# Tuning a nanobody against an HxlR family regulator

The starting design is a nanobody modelled against the C-terminal helical stretch of a DNA-binding HxlR family transcriptional regulator from Bacteroidota.

Target: MDLVEPISHQACTGMLTAVGDSLYVIGGKWKLRVIVALRGGNKRFNEIQRTLDGISARVLSSELKELEMNGFVKRIVHTQSPVVVEYQITDYAGTLNEVLQALAEWGTQHRDKIRRER

Starting nanobody: QVQLQESGGGLVQPGGSLRLSCAASGFTFSSYFMRWYRQAPGEEREFVAFITPKLGITNYADSVKGRFTISRDNGKNTLYLQMNSLKPEDTAVYFCVASLEYDDRSWGQGTQVTVSS

Structure prediction before any mutation:
């Protein structure tokens, strides 16, 4: 029978710090979902808002600014008439691909388990 | 179009083992959530096991935990169920089930497992 491997104090502290750093940047209800919405191609603000369920314009604006500041999203302005603003994921956002995969797989298995146990 | 074909069922004595296989075609197997269900005569279909597409996170019904192991080989488009320490109550038709996160489930035809003296 396999036993859960003990975690040293140093390893536990290191993991807490690393997870905290991750959540500081990509945590919350919306940031990763904005990134997922943009993986399907560039979108204008209202298209992103319509793709996400229940996000207000004020919150979406704030999330996009933070994602841009941290290098995950680029705001593209097309200056022809009429002016069009699009949002695009950056190459750096690709470093999140395995994080997103893990969240989707774990979230799906968890939801399925909860539905069965009811 | 999703196609699932189970195999490996049969008659086995209590305490024995069987390995079920499910050959998949017509879709990108490595992107699908896979499950085993079973149905005994006169009963509803019952969840057995679950495995996620790429990370291989697994989940089992309490009745089979520790005895059954779900696995997948994405290179061969094949889902497996290793069944050890089989009991008469494991007698059922076993179904391979495929889905995406949000989509309707696709079911195989099933394979009969009979555990009897």
């Amino acid at each position: 029978m396999d036993l859960v491997e003990p975690i040293s104090h140093q390893a536990c502290t290191g993991m807490l710090t690393a997870v905290g750093d991750s959540l500081y940047v990509i945590g919350g209800k919306w940031k990763l979902r904005v990134i997922v919405a943009l993986r399907g191609g560039n979108k204008r603000f209202n298209e992103i808002q319509r793709t996400l369920d229940g996000i207000s314009a004020r919150v979406l604006s704030s999330e996009l600014k933070e994602l841009e500041m941290n290098g995950f999203v680029k705001r593209i302005v097309h200056t022809q008439s009429p002016v069009v603003v699009e949002y695009q994921i950056t190459d750096y956002a690709g470093t999140l691909n395995e994080v997103l995969q893990a969240l989707a797989e774990w979230g799906t298995q968890h939801r399925d388990k909860i539905r069965r146990e009811r | 179009q999703v196609q699932l074909q189970e195999s490996g069922g049969g008659l086995v004595q209590p305490g024995g083992s069987l390995r079920l296989s499910c050959a998949a075609s017509g879709f990108t197997f490595s992107s699908y959530f896979m499950r085993w269900y079973r149905q005994a005569p006169g009963e509803e279909r019952e969840f057995v096991a679950f495995i996620t597409p790429k990370l291989g996170i697994t989940n089992y019904a309490d009745s089979v935990k520790g005895r059954f192991t779900i696995s997948r080989d994405n290179g061969k488009n094949t889902l497996y169920l290793q069944m050890n320490s089989l009991k008469p109550e494991d007698t059922a038709v076993y179904f391979c089930v495929a889905s995406l996160e949000y989509d309707d489930r696709s079911w195989g035809q099933g394979t009969q497992v009979t555990v009897s003296s």

Numbering is sequential along each chain, with no antibody scheme. The nanobody's CDR2 lies along the helix, with T52, P53, K54, L55 and I57 gathered around target E105. Nanobody R35 and R105 form salt bridges with target D112, and framework F47 rests on target R116.

All structures and binding effects here are model predictions, so experiments could tell a different story. Each trial modifies the best design so far, called the reference, and every substitution is in the nanobody.

## Trial 1: R35H and P53N

R35 in CDR1 pairs with target D112, and P53 in CDR2 rests on target E105. The variant's predicted binding falls far below the reference. No reliable pose emerges, so there are no new contacts to read. Losing a charge, loosening the loop, or both could be responsible.

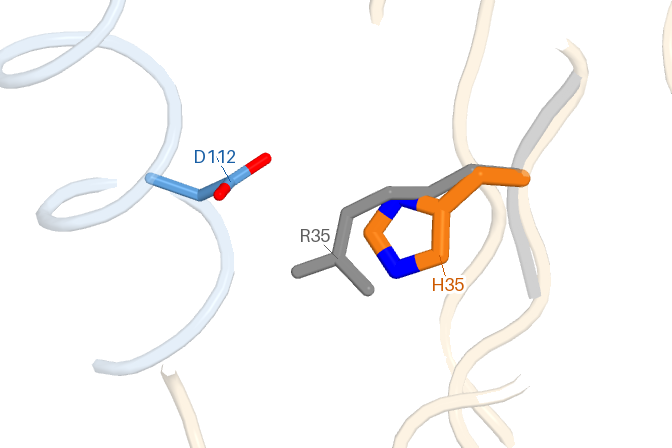
R35H near target D112, overlaid on the reference pose, with the old side chain gray, the new one orange and target residues blue. Throughout, dashed lines are the polar contacts of just the one model drawn; the text goes by what most predictions agree on, which may be fewer bonds.

## Trial 2: F50L and L55V

In CDR2, F50 lies against target Q109 and D112, while L55 touches target A102 and E105. Together, these substitutions badly hurt predicted binding. The model cannot place the nanobody with confidence. Both side chains shrink, which may remove too much packing at once.

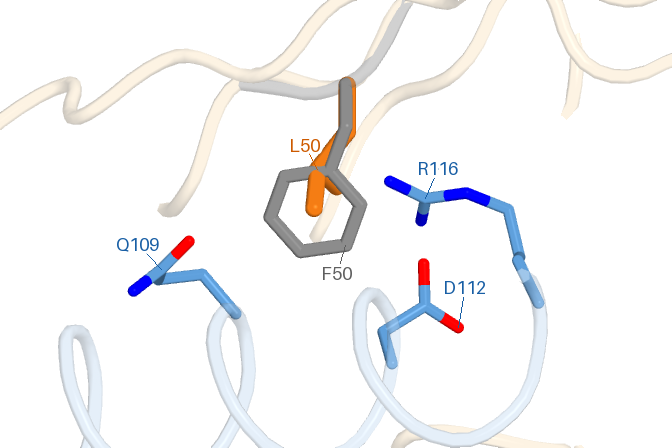
F50L overlaid on the reference pose, with target Q109, D112 and R116.

## Trial 3: P53G and E101L

P53 contacts target E105, while E101 in CDR3 only grazes target A104 and T108. The predicted effect is much weaker binding, with no dependable pose. Trading rigid proline for flexible glycine could unsettle CDR2, though E101L may also contribute.

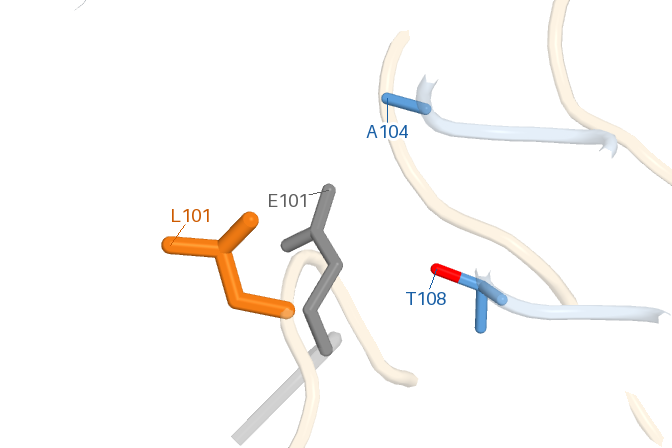
E101L with target A104 and T108.

## Trial 4: F33L and K54G

F33 in CDR1 covers target E105 and T108, and K54 makes a backbone hydrogen bond to target E105. This variant is predicted to underperform the reference by a wide margin. Its placement is uncertain. Glycine can still make backbone bonds, so extra flexibility or the missing aromatic ring are plausible causes.

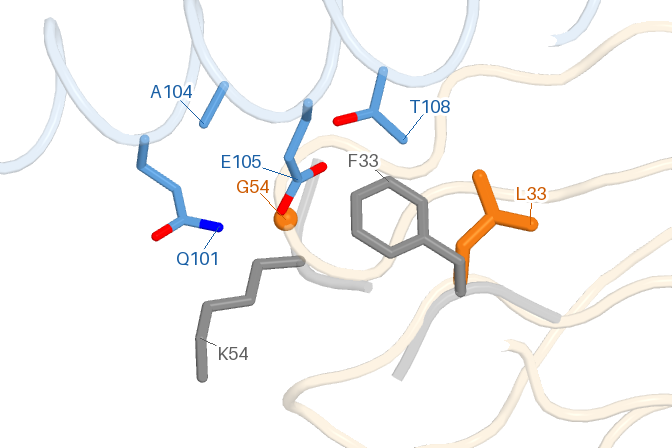
F33L and K54G overlaid on the reference pose, with target Q101, A104, E105 and T108.

## Trial 5: P53A and E101S

Take P53, on target E105, and the peripheral E101 again, this time with alanine and serine. The pair does heavy damage to predicted binding, and no convincing pose appears. Alanine is less flexible than glycine, but it also lacks the ring that restrains proline's backbone.

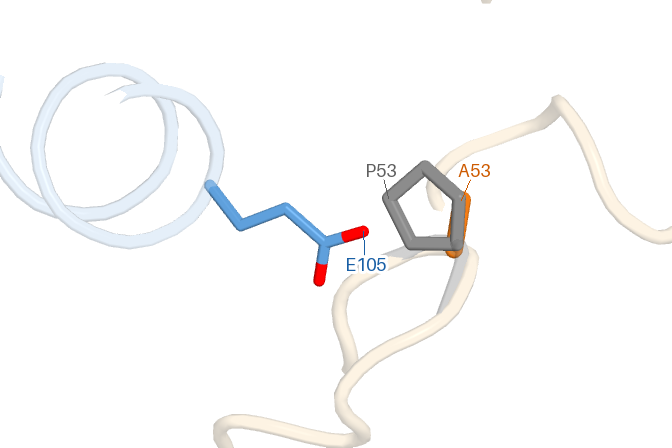
P53A with target E105.

## Trial 6: K54R and L55G

Both K54 and L55 hydrogen-bond to target E105 through the backbone, and L55 also leans on target A102. Binding is expected to get much weaker. The complex has no well-defined pose. Since arginine keeps the charge, deleting leucine's side chain is the more obvious suspect, but the two are not separated.

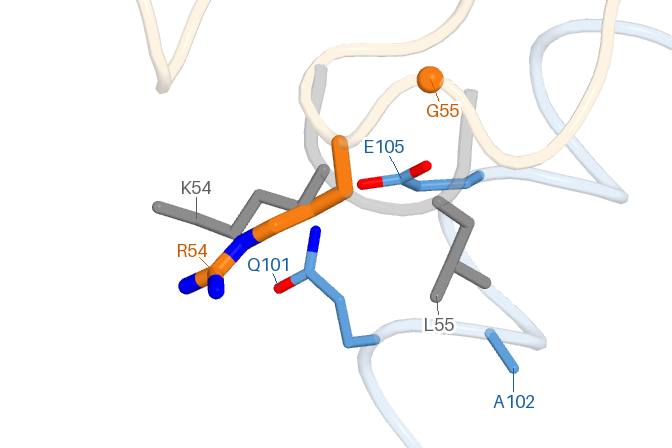
L55G and K54R overlaid on the reference pose, with target Q101, A102 and E105.

## Trial 7: P53L and I57L

P53 sits on target E105, and I57 spans target E105, W106 and Q109. The variant's modelled binding trails the reference badly, without a trustworthy pose. Both positions stay hydrophobic, which suggests that shape or backbone preference matters in this part of CDR2.

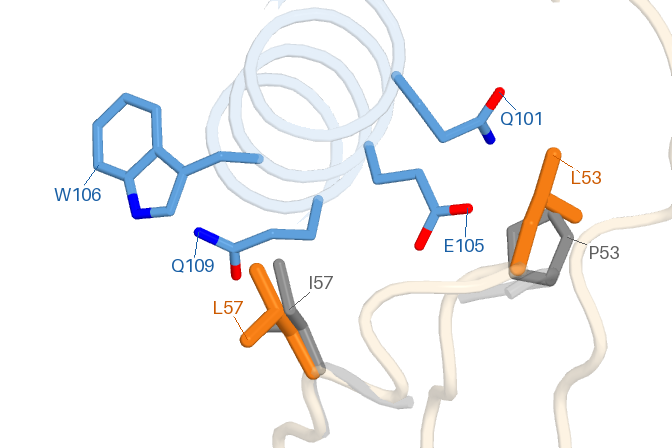
I57L and P53L overlaid on the reference pose, with target Q101, E105, W106 and Q109.

## Trial 8: L55I and Y102L

L55 touches target A102 and E105, whereas Y102 in CDR3 has no consistent partner. These substitutions help predicted binding, and the variant becomes the reference.

I55 keeps the backbone bond and extends to target Q101. L102 settles against target T108, R111 and D112. Nanobody T52 gains contact with target Q109, while F33 loses its contact with target E105. Wider packing probably explains the gain, since long polar side chains offer carbon stems for a hydrophobic residue to lie on. Either substitution could be responsible.

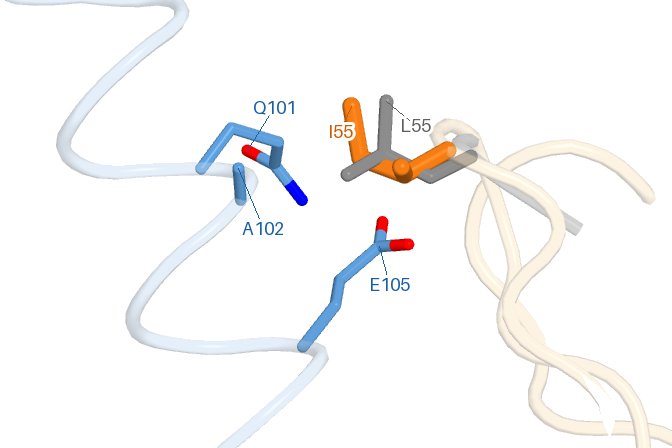
L55I with target Q101, A102 and E105.

## Trial 9: P53A and K54G

P53 contacts target E105. K54, besides its backbone bond there, now touches target Q101. The computed effect is far weaker binding, and the model finds no settled pose. Relaxing two adjacent positions may cost the loop its shape.

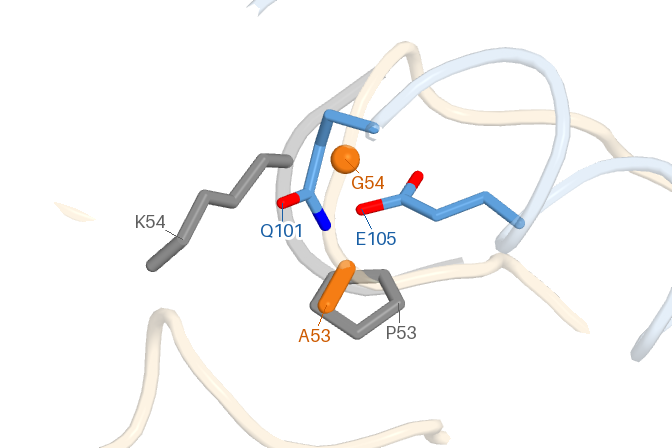
K54G and P53A overlaid on the reference pose, with target Q101 and E105.

## Trial 10: K54S and D103Q

K54 lies against target Q101 and bonds to target E105, while D103 in CDR3 forms a salt bridge with target R115. Predicted binding for this variant is far poorer than for the reference.

S54 keeps the backbone bond and adds a hydrogen bond to target E105, but no longer reaches target Q101. Q103 has no lasting contact. The added bond apparently cannot make up for the lost packing and charge pairing.

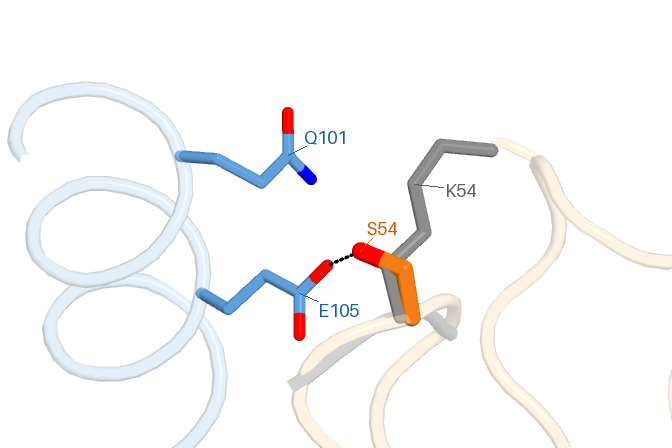
K54S with target Q101 and E105.

## Trial 11: I55F and G56K

Next come I55, which covers target Q101, A102 and E105, and G56, which just brushes target E105. The pair improves predicted binding and is carried forward.

F55 keeps those contacts and reaches target E98, while nanobody K54 gains a salt bridge to that same glutamate. K56 still hardly meets the target. The ring's broader coverage is an appealing explanation, although the extra positive charge could also help near these acidic residues.

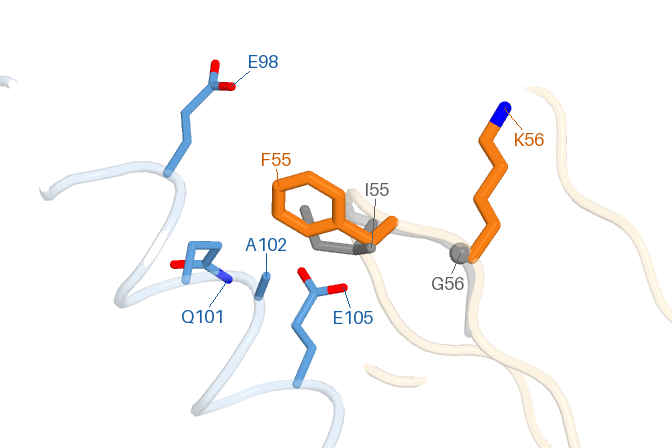
I55F and G56K with target E98, Q101, A102 and E105.

## Trial 12: P53A and F55L

P53 rests on target E105, and F55 stretches from target E98 to E105. Binding is predicted to get much weaker.

A53 only skims target E105. L55 retains the backbone bond but gives up target E98 and Q101, and the K54 salt bridge disappears. This fits the idea that the ring helps hold CDR2 along the helix, though the proline is lost too.

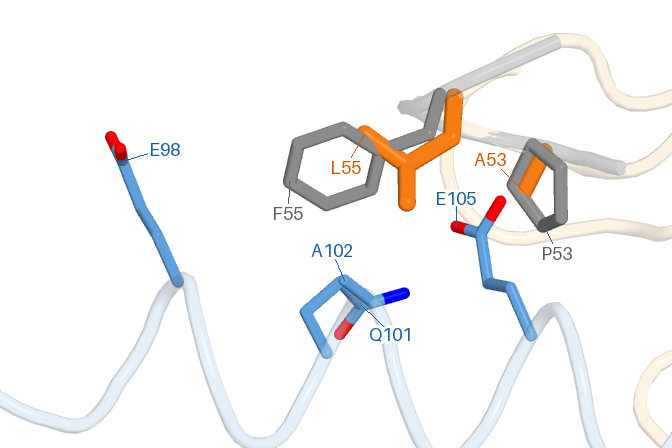
F55L and P53A with target E98, Q101, A102 and E105.

## Trial 13: R35Q and F50L

R35 pairs with target D112, and F50 contacts target Q109 and D112. The variant is predicted to outperform the reference and takes its place.

Q35 has only a glancing contact with target D112, and L50 keeps just target Q109. Nanobody L102 gains target Q109 but leaves target R111. The N59 hydrogen bond to target R116 and the D103 salt bridge to target R115 also go. These contacts do not explain the gain. F50L was part of a large predicted loss in trial 2, so its company evidently matters.

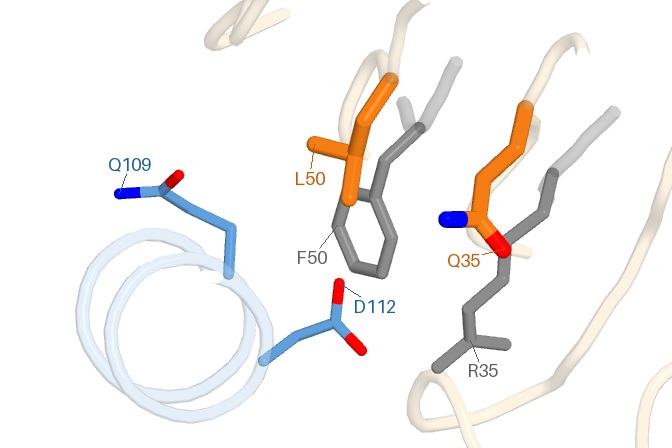
F50L and R35Q with target Q109 and D112.

## Trial 14: F55L and L102E

F55 covers target E98 through E105, and L102 lies on target T108, Q109 and D112. This combination sharply reduces predicted binding.

E102 forms salt bridges with target R111 and R115 but sits near the like-charged target D112. L55 again covers less helix. Nanobody K54 loses its salt bridge and L50 leaves target Q109, while N59 picks up target K113. Repulsion and lost packing probably outweigh the new charge pairs.

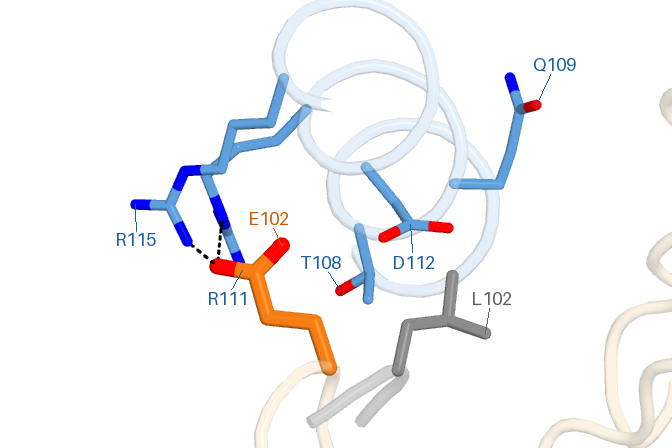
L102E with target T108, Q109, R111, D112 and R115.

## Trial 15: K54N and N59Y

K54 pairs with target E98, and N59 in CDR2 hydrogen-bonds to target Q109. The expected effect is far weaker binding.

N54 keeps the backbone bond and adds a hydrogen bond to target E105, but the salt bridge is gone. Y59 touches target K113 and bonds to target E117. Meanwhile, nanobody I57 loses target E105 and Q109, and L102 loses target Q109. The bulky tyrosine may gain peripheral contacts at the expense of central ones.

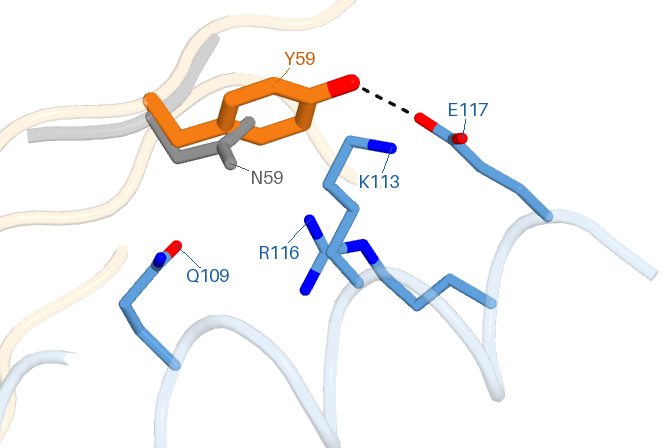
N59Y with target Q109, K113, R116 and E117.

## Trial 16: I57V and R105E

I57 lies across target E105, W106 and Q109, and nanobody R105 in CDR3 pairs with target D112. The variant's predicted binding underperforms the reference.

V57 reaches only target Q109, the new glutamate finds no stable partner, and nanobody L50 and L102 both lose target Q109. The shorter side chain and the charge reversal beside an aspartate could each loosen the fit.

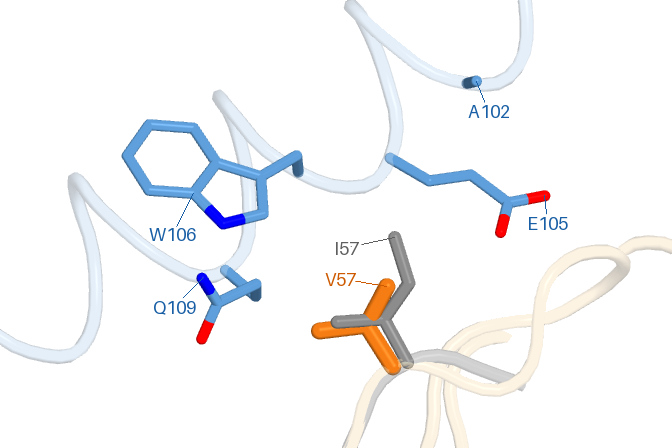
I57V with target A102, E105, W106 and Q109.

## Trial 17: L50R and P53L

Consider L50, against target Q109, and P53, against target E105. Replacing both greatly harms predicted binding, leaving no credible pose. Arginine may be awkward to fit near target K113 and R116, and the proline's restraint is again missing.

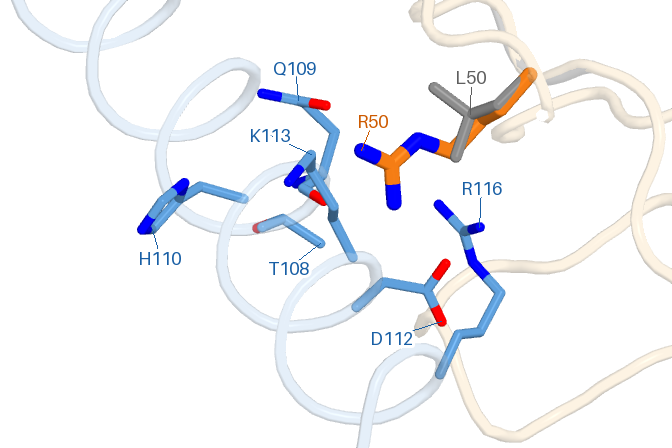
L50R overlaid on the reference pose, with target T108, Q109, H110, D112, K113 and R116.

## Trial 18: L50F and N59L

L50 touches target Q109, and N59 hydrogen-bonds to it. The modelled effect is much weaker binding, with the pose unresolved. Phenylalanine at 50 appears in earlier references, so suspicion falls on N59L, which cannot make that side-chain bond. The ring might also fit poorly alongside nanobody Q35.

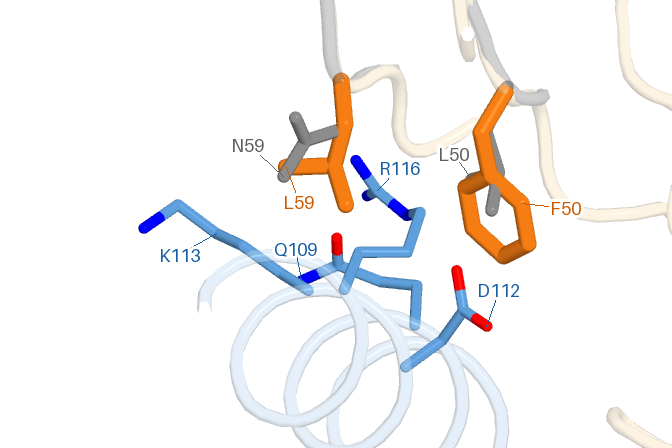
N59L and L50F overlaid on the reference pose, with target Q109, D112, K113 and R116.

## The final design and what this target wants

The best design comes from trial 13 and carries R35Q, F50L, L55F, G56K and Y102L. It is predicted to bind far better than the start, with moderate confidence in the modelled interface.

Final nanobody: QVQLQESGGGLVQPGGSLRLSCAASGFTFSSYFMQWYRQAPGEEREFVALITPKFKITNYADSVKGRFTISRDNGKNTLYLQMNSLKPEDTAVYFCVASLELDDRSWGQGTQVTVSS

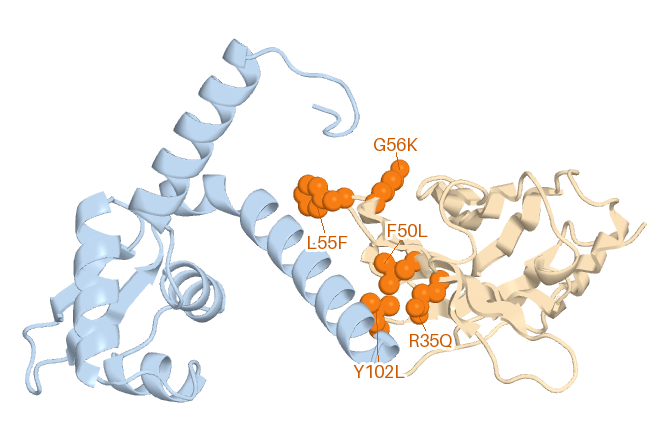
The final complex, with the target pale blue, the nanobody pale orange and side chains that differ from the start as orange spheres.

Every trial changes two positions, so these preferences are inferences. The predictions favor a CDR2 fitted around target E105, with a hydrogen bond from T52 and backbone bonds from positions 54 and 55. They favor proline at 53, lysine at 54 to pair with target E98, and a large hydrophobic side chain at 55, with phenylalanine covering the most helix.

Further along, they favor F33 over target T108, isoleucine at 57 against target W106, and asparagine at 59 bonding to target Q109. Leucine suits 102 and, alongside Q35, position 50. Nanobody R105 supplies a positive partner for target D112, and F47 rests on target R116.

The predictions argue against replacing P53 or K54, shrinking 55 or 57, and placing acids near target D112. Here, new hydrogen bonds or salt bridges bring no predicted gain when packing along the helix is lost with them.